# Mutating a minibinder against a Comamonas twin-arginine translocation pathway signal protein

Target, possibly a single domain of the protein: MAKPLKYPGSDIEFHAEPSLLLAPFDIYDREESLGQELAAYDPNDPQQLLLLLDRYFFPCCDQASWSTAHKVMLTRSLQAALQSLQYDFAAPLEDSHDGCFYLPATWQIQAPRQFFLNAYSILVKRWVAAFATAGFSPMPAENLRHLA

Starting binder: PRRRITRRDALREYKALVADDDDDDDDDDDADIDPEPYEQFAWNLFLAMRQGRSEELLESYRRRRRRRRRRR

Structure prediction before any mutation:
């Protein structure tokens, strides 16, 4: 049995879930800086979502020393959520006063599942070389479009 | 506890972590040429916070710091 994957540099088991994609977009404590930057983007536009992930998400994965296994785990968790009839894609997007989590106020994500499907497609394309080297074949995004 | 760790809290914890054994412990200079940058530390901490595990992760970093010190 393989050892559990850990947060890099720690003893703590790493578990991936779709909401990890949103960590770079949390503007709590940064409304006047990050919030102003992010307000210029429309996350419903797949090309602007690509720019958002390129600027704010993928560099952080590299800086955090994510391995291909970390990337695979996140991608699998997104695929599993997209295949599920029970997963509530709106829940991760809700502001949480008690959790101090806020997306930019101008972000009106119109179709939560479609947002995460667009992000999944971008992840699969961005990490294609790492996945090929690891022998991981993620389900194509077009195969997930019509599920649930 | 579900208390949110702010950016200021994370910076305070990071400064404490990297300066915690500032009592002339040379292992910090030799054992790890570059402790993870603040941005890497904060990123992992905020990811773990999404899952309610940030205190676990912070304590893991503190334990690893103590282990590096004791290798002397």
């Amino acid at each position: 049995m393989a050892k559990p994957l850990k947060y890099p540099g720690s003893d703590i088991e790493f578990h991936a879930e779709p909401s990890l994609l949103l960590a770079p977009f949390d503007i709590y404590d940064r409304e006047e800086s990050l919030g102003q930057e992010l307000a210029a983007y429309d996350p419903n536009d797949p090309q602007q979502l690509l720019l958002l992930l390129d600027r704010y998400f993928f560099p952080c994965c590299d800086q955090a020393s994510w391995s291909t296994a970390h990337k695979v785990m996140l991608t699998r968790s997104l695929q599993a959520a997209l295949q599920s009839l029970q997963y509530d894609f709106a829940a991760p997007l809700e502001d949480s006063h008690d959790g101090c989590f806020y997306l930019p106020a101008t972000w009106q994500i119109q179709a939560p599942r479609q947002f995460f499907l667009n992000a999944y497609s971008i992840l699969v394309k961005r990490w294609v070389a790492a996945f090929a080297t690891a022998g991981f074949s993620p389900m194509p995004a077009e195969n997930l479009r019509h599920l649930a | 506890p579900r208390r949110r760790i702010t950016r200021r809290d994370a910076l305070r914890e990071y400064k404490a972590l990297v300066a915690d054994d500032d009592d002339d412990d040379d292992d910090d200079d030799d054992a790890d040429i570059d402790p993870e940058p603040y941005e890497q530390f904060a990123w992992n901490l905020f990811l773990a916070m999404r899952q309610g595990r940030s205190e676990e992760l912070l304590e893991s970093y503190r334990r690893r710091r103590r282990r590096r010190r004791r290798r002397r």

Every structure and binding outcome here comes from computation, not from experiment.

## Step 1: R64->H

Predicted binding is reduced by R64->H, in the binder's third helix. The mutation trades a long, positive side chain for a shorter, mostly neutral ring. Neither sequence can be placed reliably on the target, so contacts cannot explain the difference. The starting sequence remains the working design.

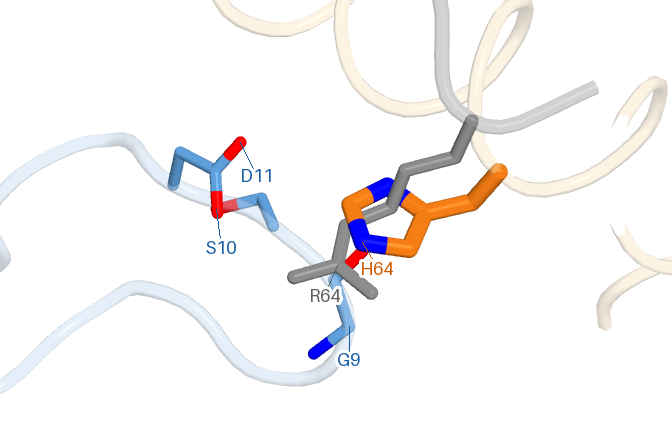
R64->H near target G9, S10 and D11, with the old side chain in gray, the new one in orange and target residues in blue. In every panel, a dashed line is a polar contact in that particular model; only those that persist from model to model count as bonds in the text.

## Step 2: R4->Y

With R4->Y, in the binder's N-terminal loop, predicted affinity increases sharply and a well-defined complex emerges. The tyrosine forms a hydrogen bond with target D26 and rests against target Y28 and C100. In this sequence, a ring with a polar tip may help settle the binder against these target loops. The variant becomes the working design.

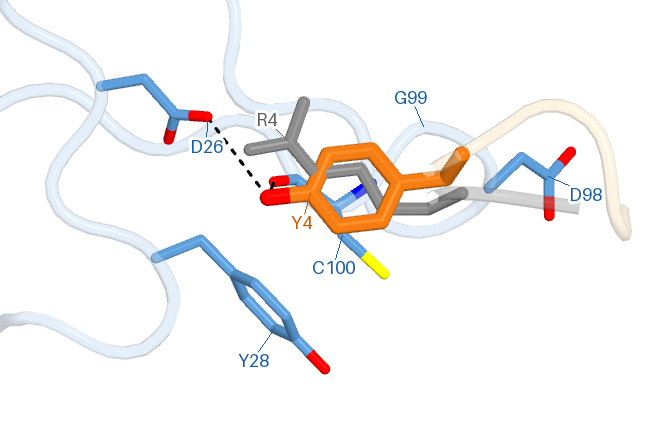
R4->Y with target D26, Y28, D98, G99 and C100.

## Step 3: N44->S

N44->S, in the binder's second helix, is expected to hurt badly. Asparagine lies against target Y7 and donates a hydrogen bond to the backbone of target P8; with serine, the binder's placement becomes uncertain. Serine is also polar, but probably too short to do both jobs. N44 stays.

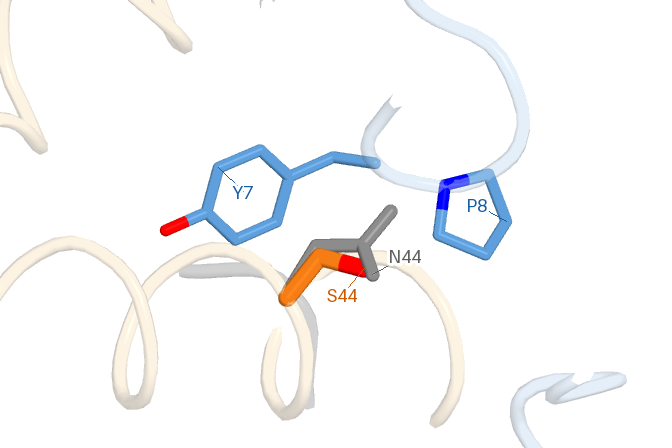
N44->S beside target Y7 and P8.

## Step 4: W43->F

The W43->F variant is inferior by the score. From the second helix, tryptophan covers a largely nonpolar target patch of A23, P24, F57, C60, C61, A64 and W66. Phenylalanine keeps most of these partners but loses A23 and P24, suggesting that a single ring is too small to span the patch. Binder N44 also loses its backbone hydrogen bond, and the working design keeps W43.

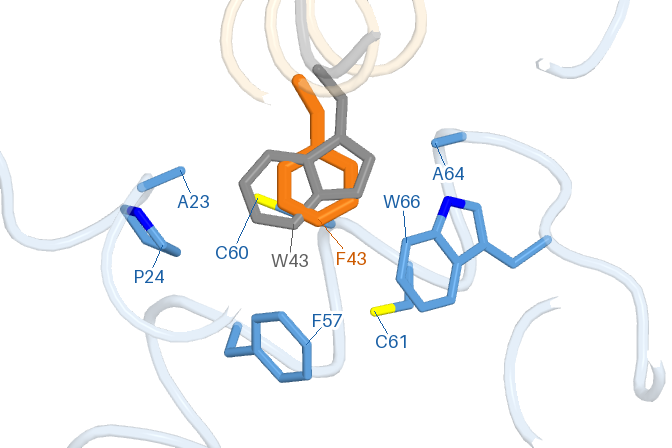
W43->F among target A23, P24, F57, C60, C61, A64 and W66.

## Step 5: R50->K

Predicted affinity decreases steeply with R50->K, also in the second helix. Arginine touches target A23 and F101 and bonds to the backbone of target P92. Lysine touches target S19 and F101 but lacks that hydrogen bond, and nearby binder W43, N44 and L47 lose contacts too. Since the charge is preserved, arginine's reach and flat, multi-donor tip are probably what count. R50 is retained.

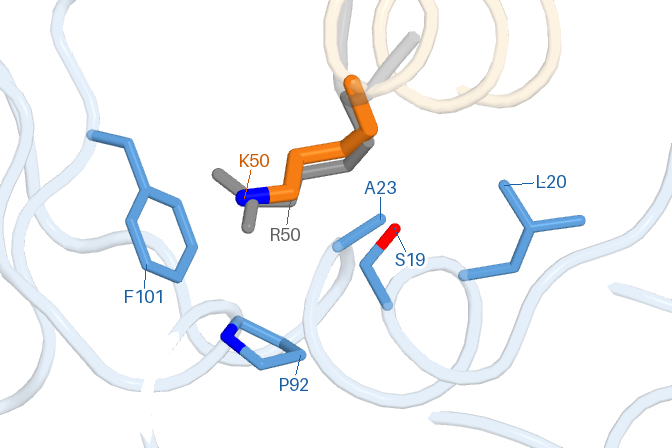
R50->K with target S19, L20, A23, P92 and F101.

## Step 6: N44->E

N44->E greatly reduces predicted binding. Asparagine's contacts with target Y7 and P8 give way to a complex that cannot be modelled with confidence. Glutamate is longer and negatively charged, and it has no donor for a backbone carbonyl. Together with the serine result, this points to a need for both the right length and a hydrogen-bond donor. The mutation is dropped.

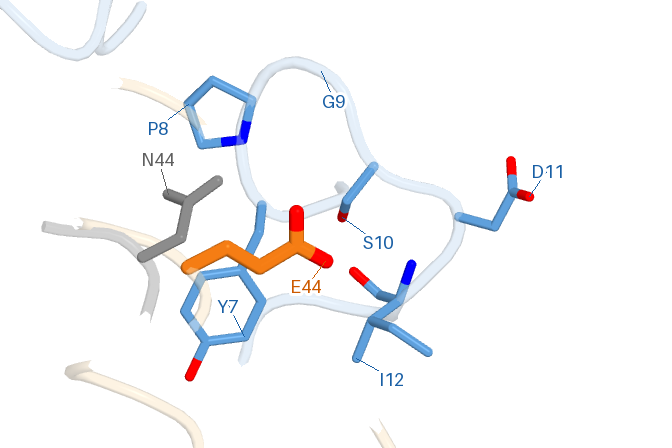
N44->E laid onto the earlier design's pose, near target residues Y7 through I12.

## Step 7: R53->H

By the score, R53->H is far inferior to the working design. Arginine extends from the binder's third helix to form a hydrogen bond with the backbone of target E13. Histidine can donate hydrogen bonds too, but likely falls short of this one, and the variant has no dependable position on the target. R53 stays.

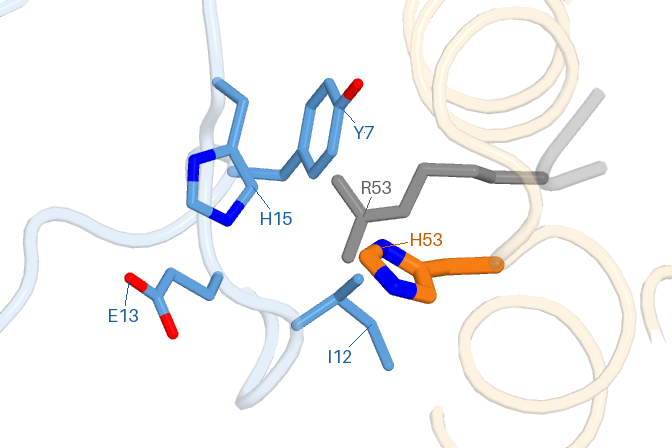
R53->H near target Y7, I12, E13 and H15.

## Step 8: R53->N

For R53->N, predicted affinity decreases by a wide margin. The binder's placement is again unresolved, so the bond to the target E13 backbone has no identifiable replacement. Two shorter polar residues now give the same result, suggesting that arginine's length, and perhaps its charge, matters here. The working design is unaltered.

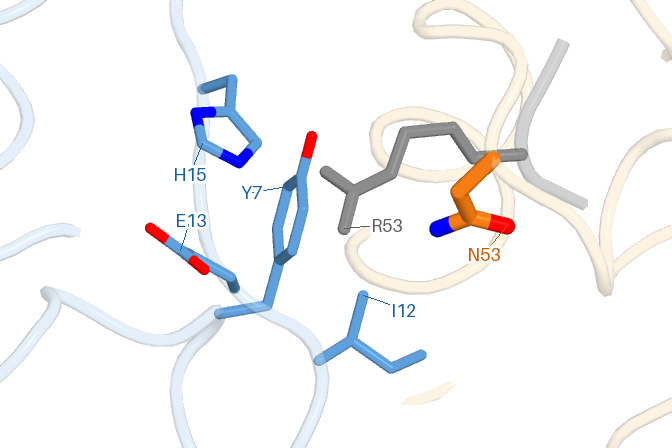
R53->N near target Y7, I12, E13 and H15.

## Step 9: F46->L

Predicted binding is improved by F46->L, in the second helix. Phenylalanine only grazes target A23, and leucine just brushes target A23 and R30. Binder R50 gains contact with target S19, while binder Y4, E39 and L57 each lose a contact. The bulky ring seems unnecessary at this edge of the interface, though the contacts do not clearly explain the gain. L46 enters the working design.

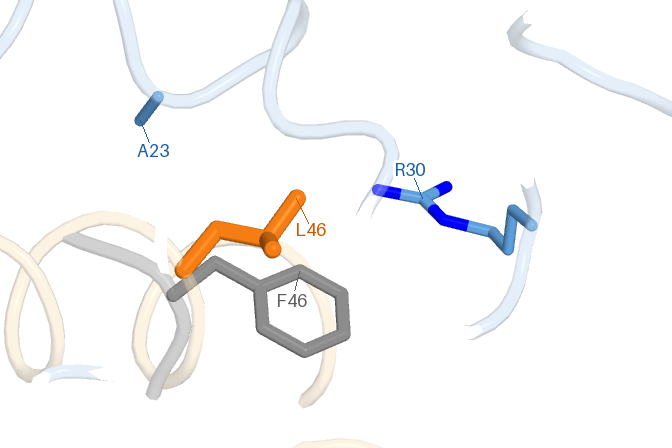
F46->L beside target A23 and R30.

## Step 10: Y4->R/E39->A/W43->F

Together, Y4->R/E39->A/W43->F are expected to hurt severely. Binder Y4, which now sits against target D98 and G99, gives way to an arginine that forms a salt bridge with target D26. Position 39 skims target Q63 with either side chain. F43 loses target P24, and binder Q40 and N44 lose their hydrogen bonds to the target backbone.

The smaller ring plausibly contributes, given step 4, but the three effects cannot be separated. None of the mutations is kept.

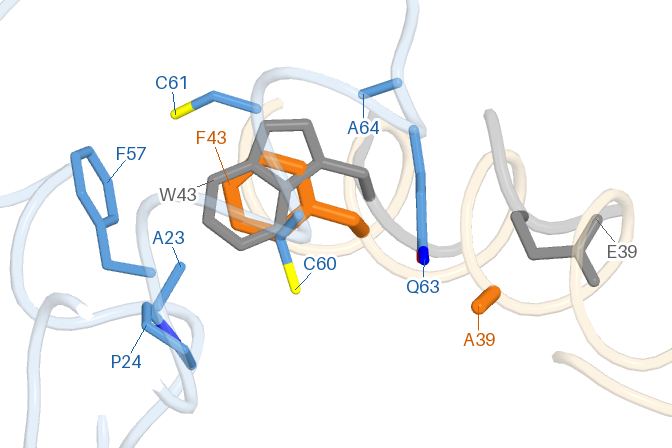
W43->F and E39->A with target A23, P24, F57, C60, C61, Q63 and A64.

## Step 11: A42->E

A42->E lowers predicted affinity. Neither side chain at this second-helix position makes lasting contact with the target, so any effect is presumably indirect. Binder Q40 switches its hydrogen bond from the target A64 backbone to target S65, and binder W43 trades target P24 for Q63. These shifts offer no firm explanation, and A42 stays.

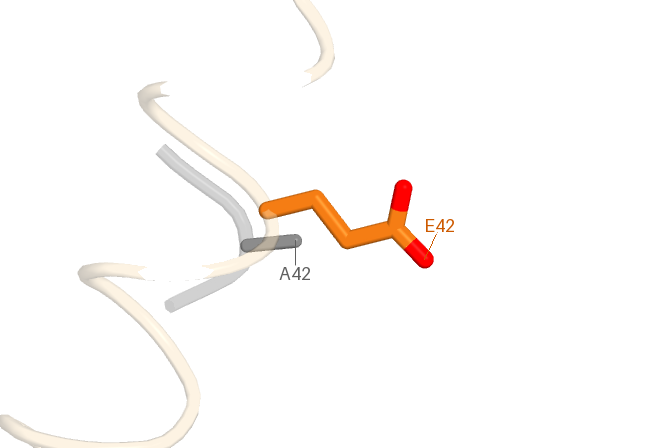
A42->E, with no target residue close enough to be drawn.

## Step 12: Y4->R/M49->Q/R53->L

The combination Y4->R/M49->Q/R53->L is much inferior by the score. R4 leaves tyrosine's place by target D98 and G99 to pair with D26, touch Y28 and bond to the C100 backbone. Position 49 has no persistent target partner before or after. L53 only brushes target Y7, I12 and E13, and its nonpolar side chain cannot replace arginine's backbone hydrogen bond.

That loss fits steps 7 and 8, although it is not isolated here. The working design stands.

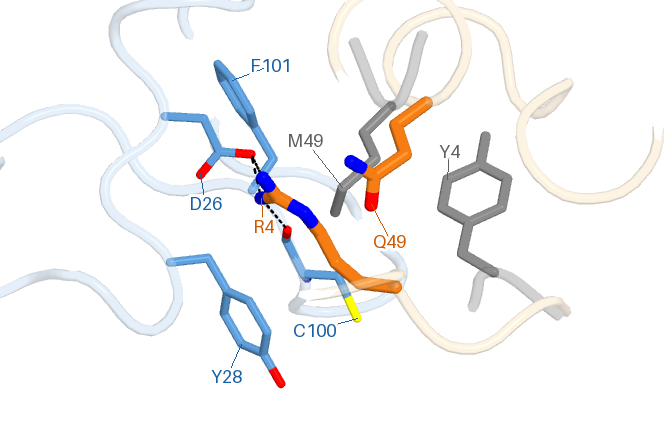
Y4->R and M49->Q with target D26, Y28, C100 and F101, the old binder laid onto the new pose.

## Step 13: I5->L/L46->S/Y61->Q

Predicted affinity increases with I5->L/L46->S/Y61->Q. Position 5 has no regular target contact either way, and S46, like leucine, grazes target A23. In the third helix, Y61 only skims target P8, G9 and S10, whereas Q61 forms a hydrogen bond with the G9 backbone. Binder R8 also gains a bond to the target D29 backbone, and binder W43 regains target A23.

A flexible amide plausibly suits the target loop's exposed backbone, but no single mutation can take the credit. All three join the working design.

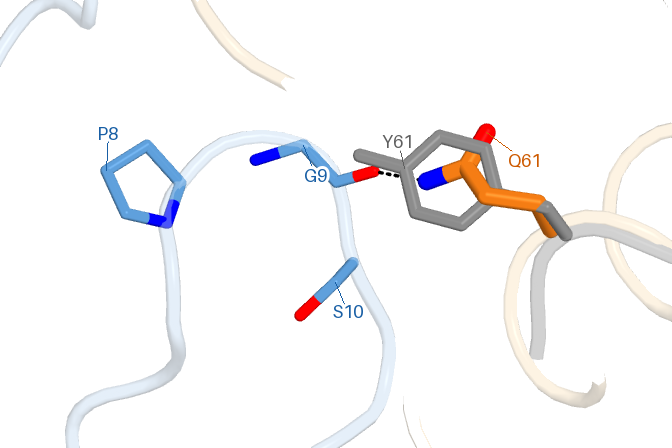
Y61->Q beside target P8, G9 and S10.

## Step 14: A42->E

In this background, A42->E leaves predicted binding essentially unchanged. Position 42 still has no consistent target partner, and binder R8 loses its contacts with target D29 at no evident cost. The penalty in step 11 therefore seems to depend on the surrounding sequence. With nothing gained, the working design keeps A42.

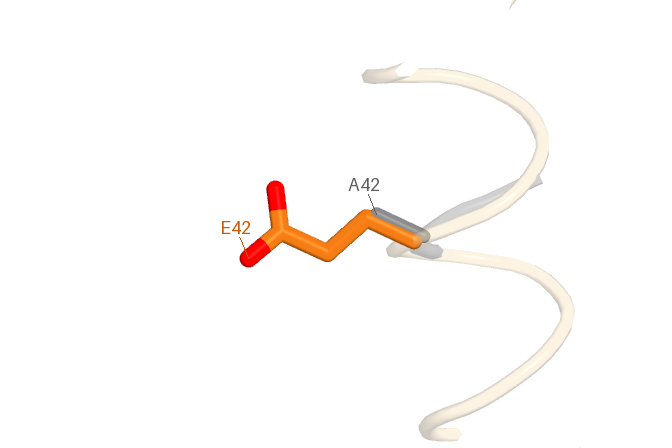
A42->E, where no target residue lies near enough to be shown.

## Step 15: A42->E/R53->L/L57->I

Predicted binding is heavily reduced by A42->E/R53->L/L57->I. Beforehand, binder R53 bonds to the target E13 backbone and binder L57 leans on target I12; afterwards, the arrangement of the complex is uncertain. A42->E alone is neutral here, so suspicion falls on the third helix. Losing R53 is the likelier cause, though isoleucine's branching near the backbone could also disturb the fit. The set is discarded.

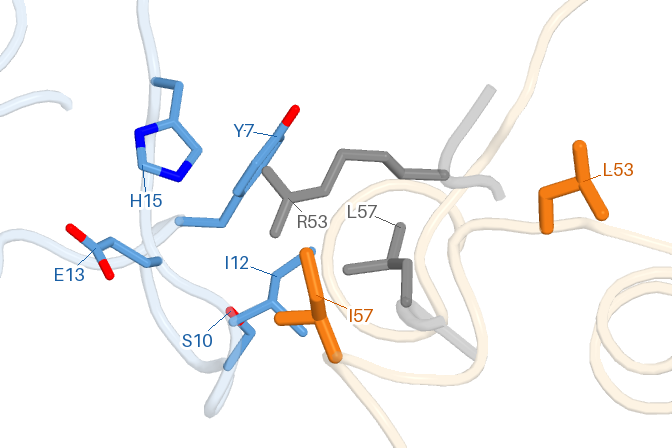
R53->L and L57->I laid onto the earlier design's pose, near target Y7, S10, I12, E13 and H15.

## Step 16: N44->S

On the current working design, N44->S causes a large decrease in predicted affinity. This time the complex remains defined: serine only grazes target Y7, P8 and A64, without asparagine's close fit to Y7 or its bond to the P8 backbone. Binder Q40 also slips off target P8. This supports the inference that serine is too short, and N44 stays.

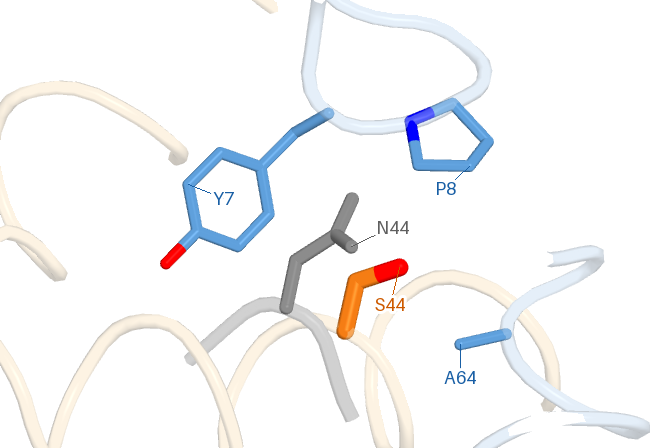
N44->S with target Y7, P8 and A64.

## Step 17: Y4->R/E36->D/N44->S

Y4->R/E36->D/N44->S is expected to hurt. R4 takes over tyrosine's contacts with target D98 and G99, and position 36 has no stable partner with either acid. S44 again makes only glancing contact with target Y7 and P8, the likeliest source of the loss. Binder R8 gains a salt bridge with target D29, but the contacts do not establish why the penalty is milder than for serine alone. Nothing is carried forward.

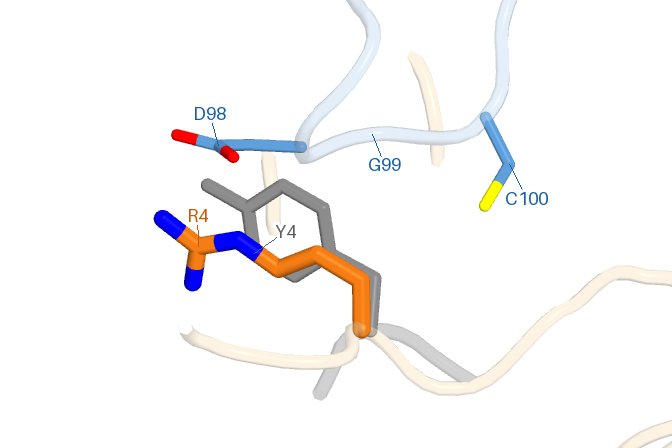
Y4->R near target D98, G99 and C100.

## Step 18: Y4->R

With Y4->R alone, predicted binding is about the same. Tyrosine rests against target D98 and G99, while arginine just brushes D98 and C100, and binder R8 loses its bond to the target D29 backbone. The tyrosine that matters so much in step 2 appears dispensable here, perhaps because the later mutations help hold the binder in place. The working design keeps Y4.

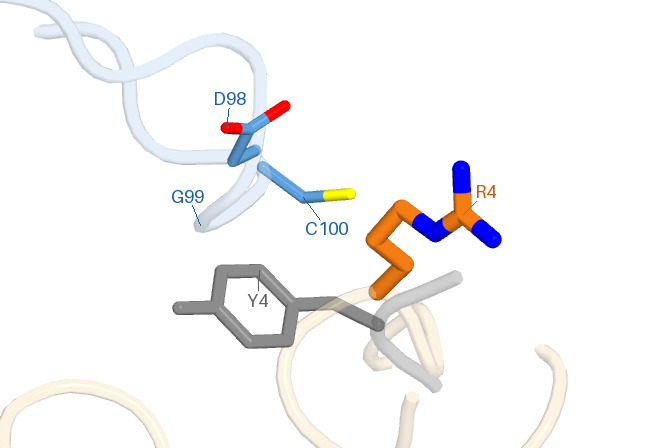
Y4->R with target D98, G99 and C100.

## The final design

The best design overall comes from step 13 and differs from the start by R4->Y/I5->L/F46->S/Y61->Q. It is far superior by the score, and its interface is modelled with confidence.

Final binder: PRRYLTRRDALREYKALVADDDDDDDDDDDADIDPEPYEQFAWNLSLAMRQGRSEELLESQRRRRRRRRRRR

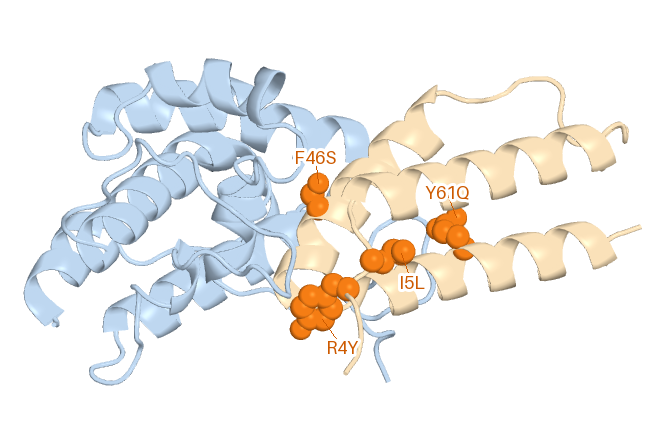
The whole final complex, with the target in pale blue, the binder in pale orange and side chains that differ from the start as orange spheres.

## What this target wants from a binder

The predictions favor an interface carried by the binder's second and third helices, with a large aromatic side chain flanked by well-placed hydrogen-bond donors. Binder W43 spans the target patch from A23 and P24 across to F57, C60, C61 and A64. Three donors reach the target backbone: N44 to P8, R50 to S19 and P92, and R53 to E13. Every substitution tried alone at these four positions lowers predicted binding.

Other modelled contacts are less well tested. Binder L47 and L57 offer nonpolar surface to target L20, W66 and I12. The amides of binder Q40, Q51 and Q61 bond to the backbone of target A64, H15 and G9, respectively, while binder R64 and R67 form salt bridges with target D11. Binder R7 sits close to target R30, a possible repulsion that no step examines.

At the edges, the predictions favor something smaller than phenylalanine at binder position 46. Tyrosine at position 4 is expected to help greatly in the starting sequence, but arginine does about as well in the final one. Glutamate at position 42 offers no predicted benefit. Above all, the predictions argue against shrinking W43 or replacing N44, R50 or R53, even with residues of similar polarity or charge.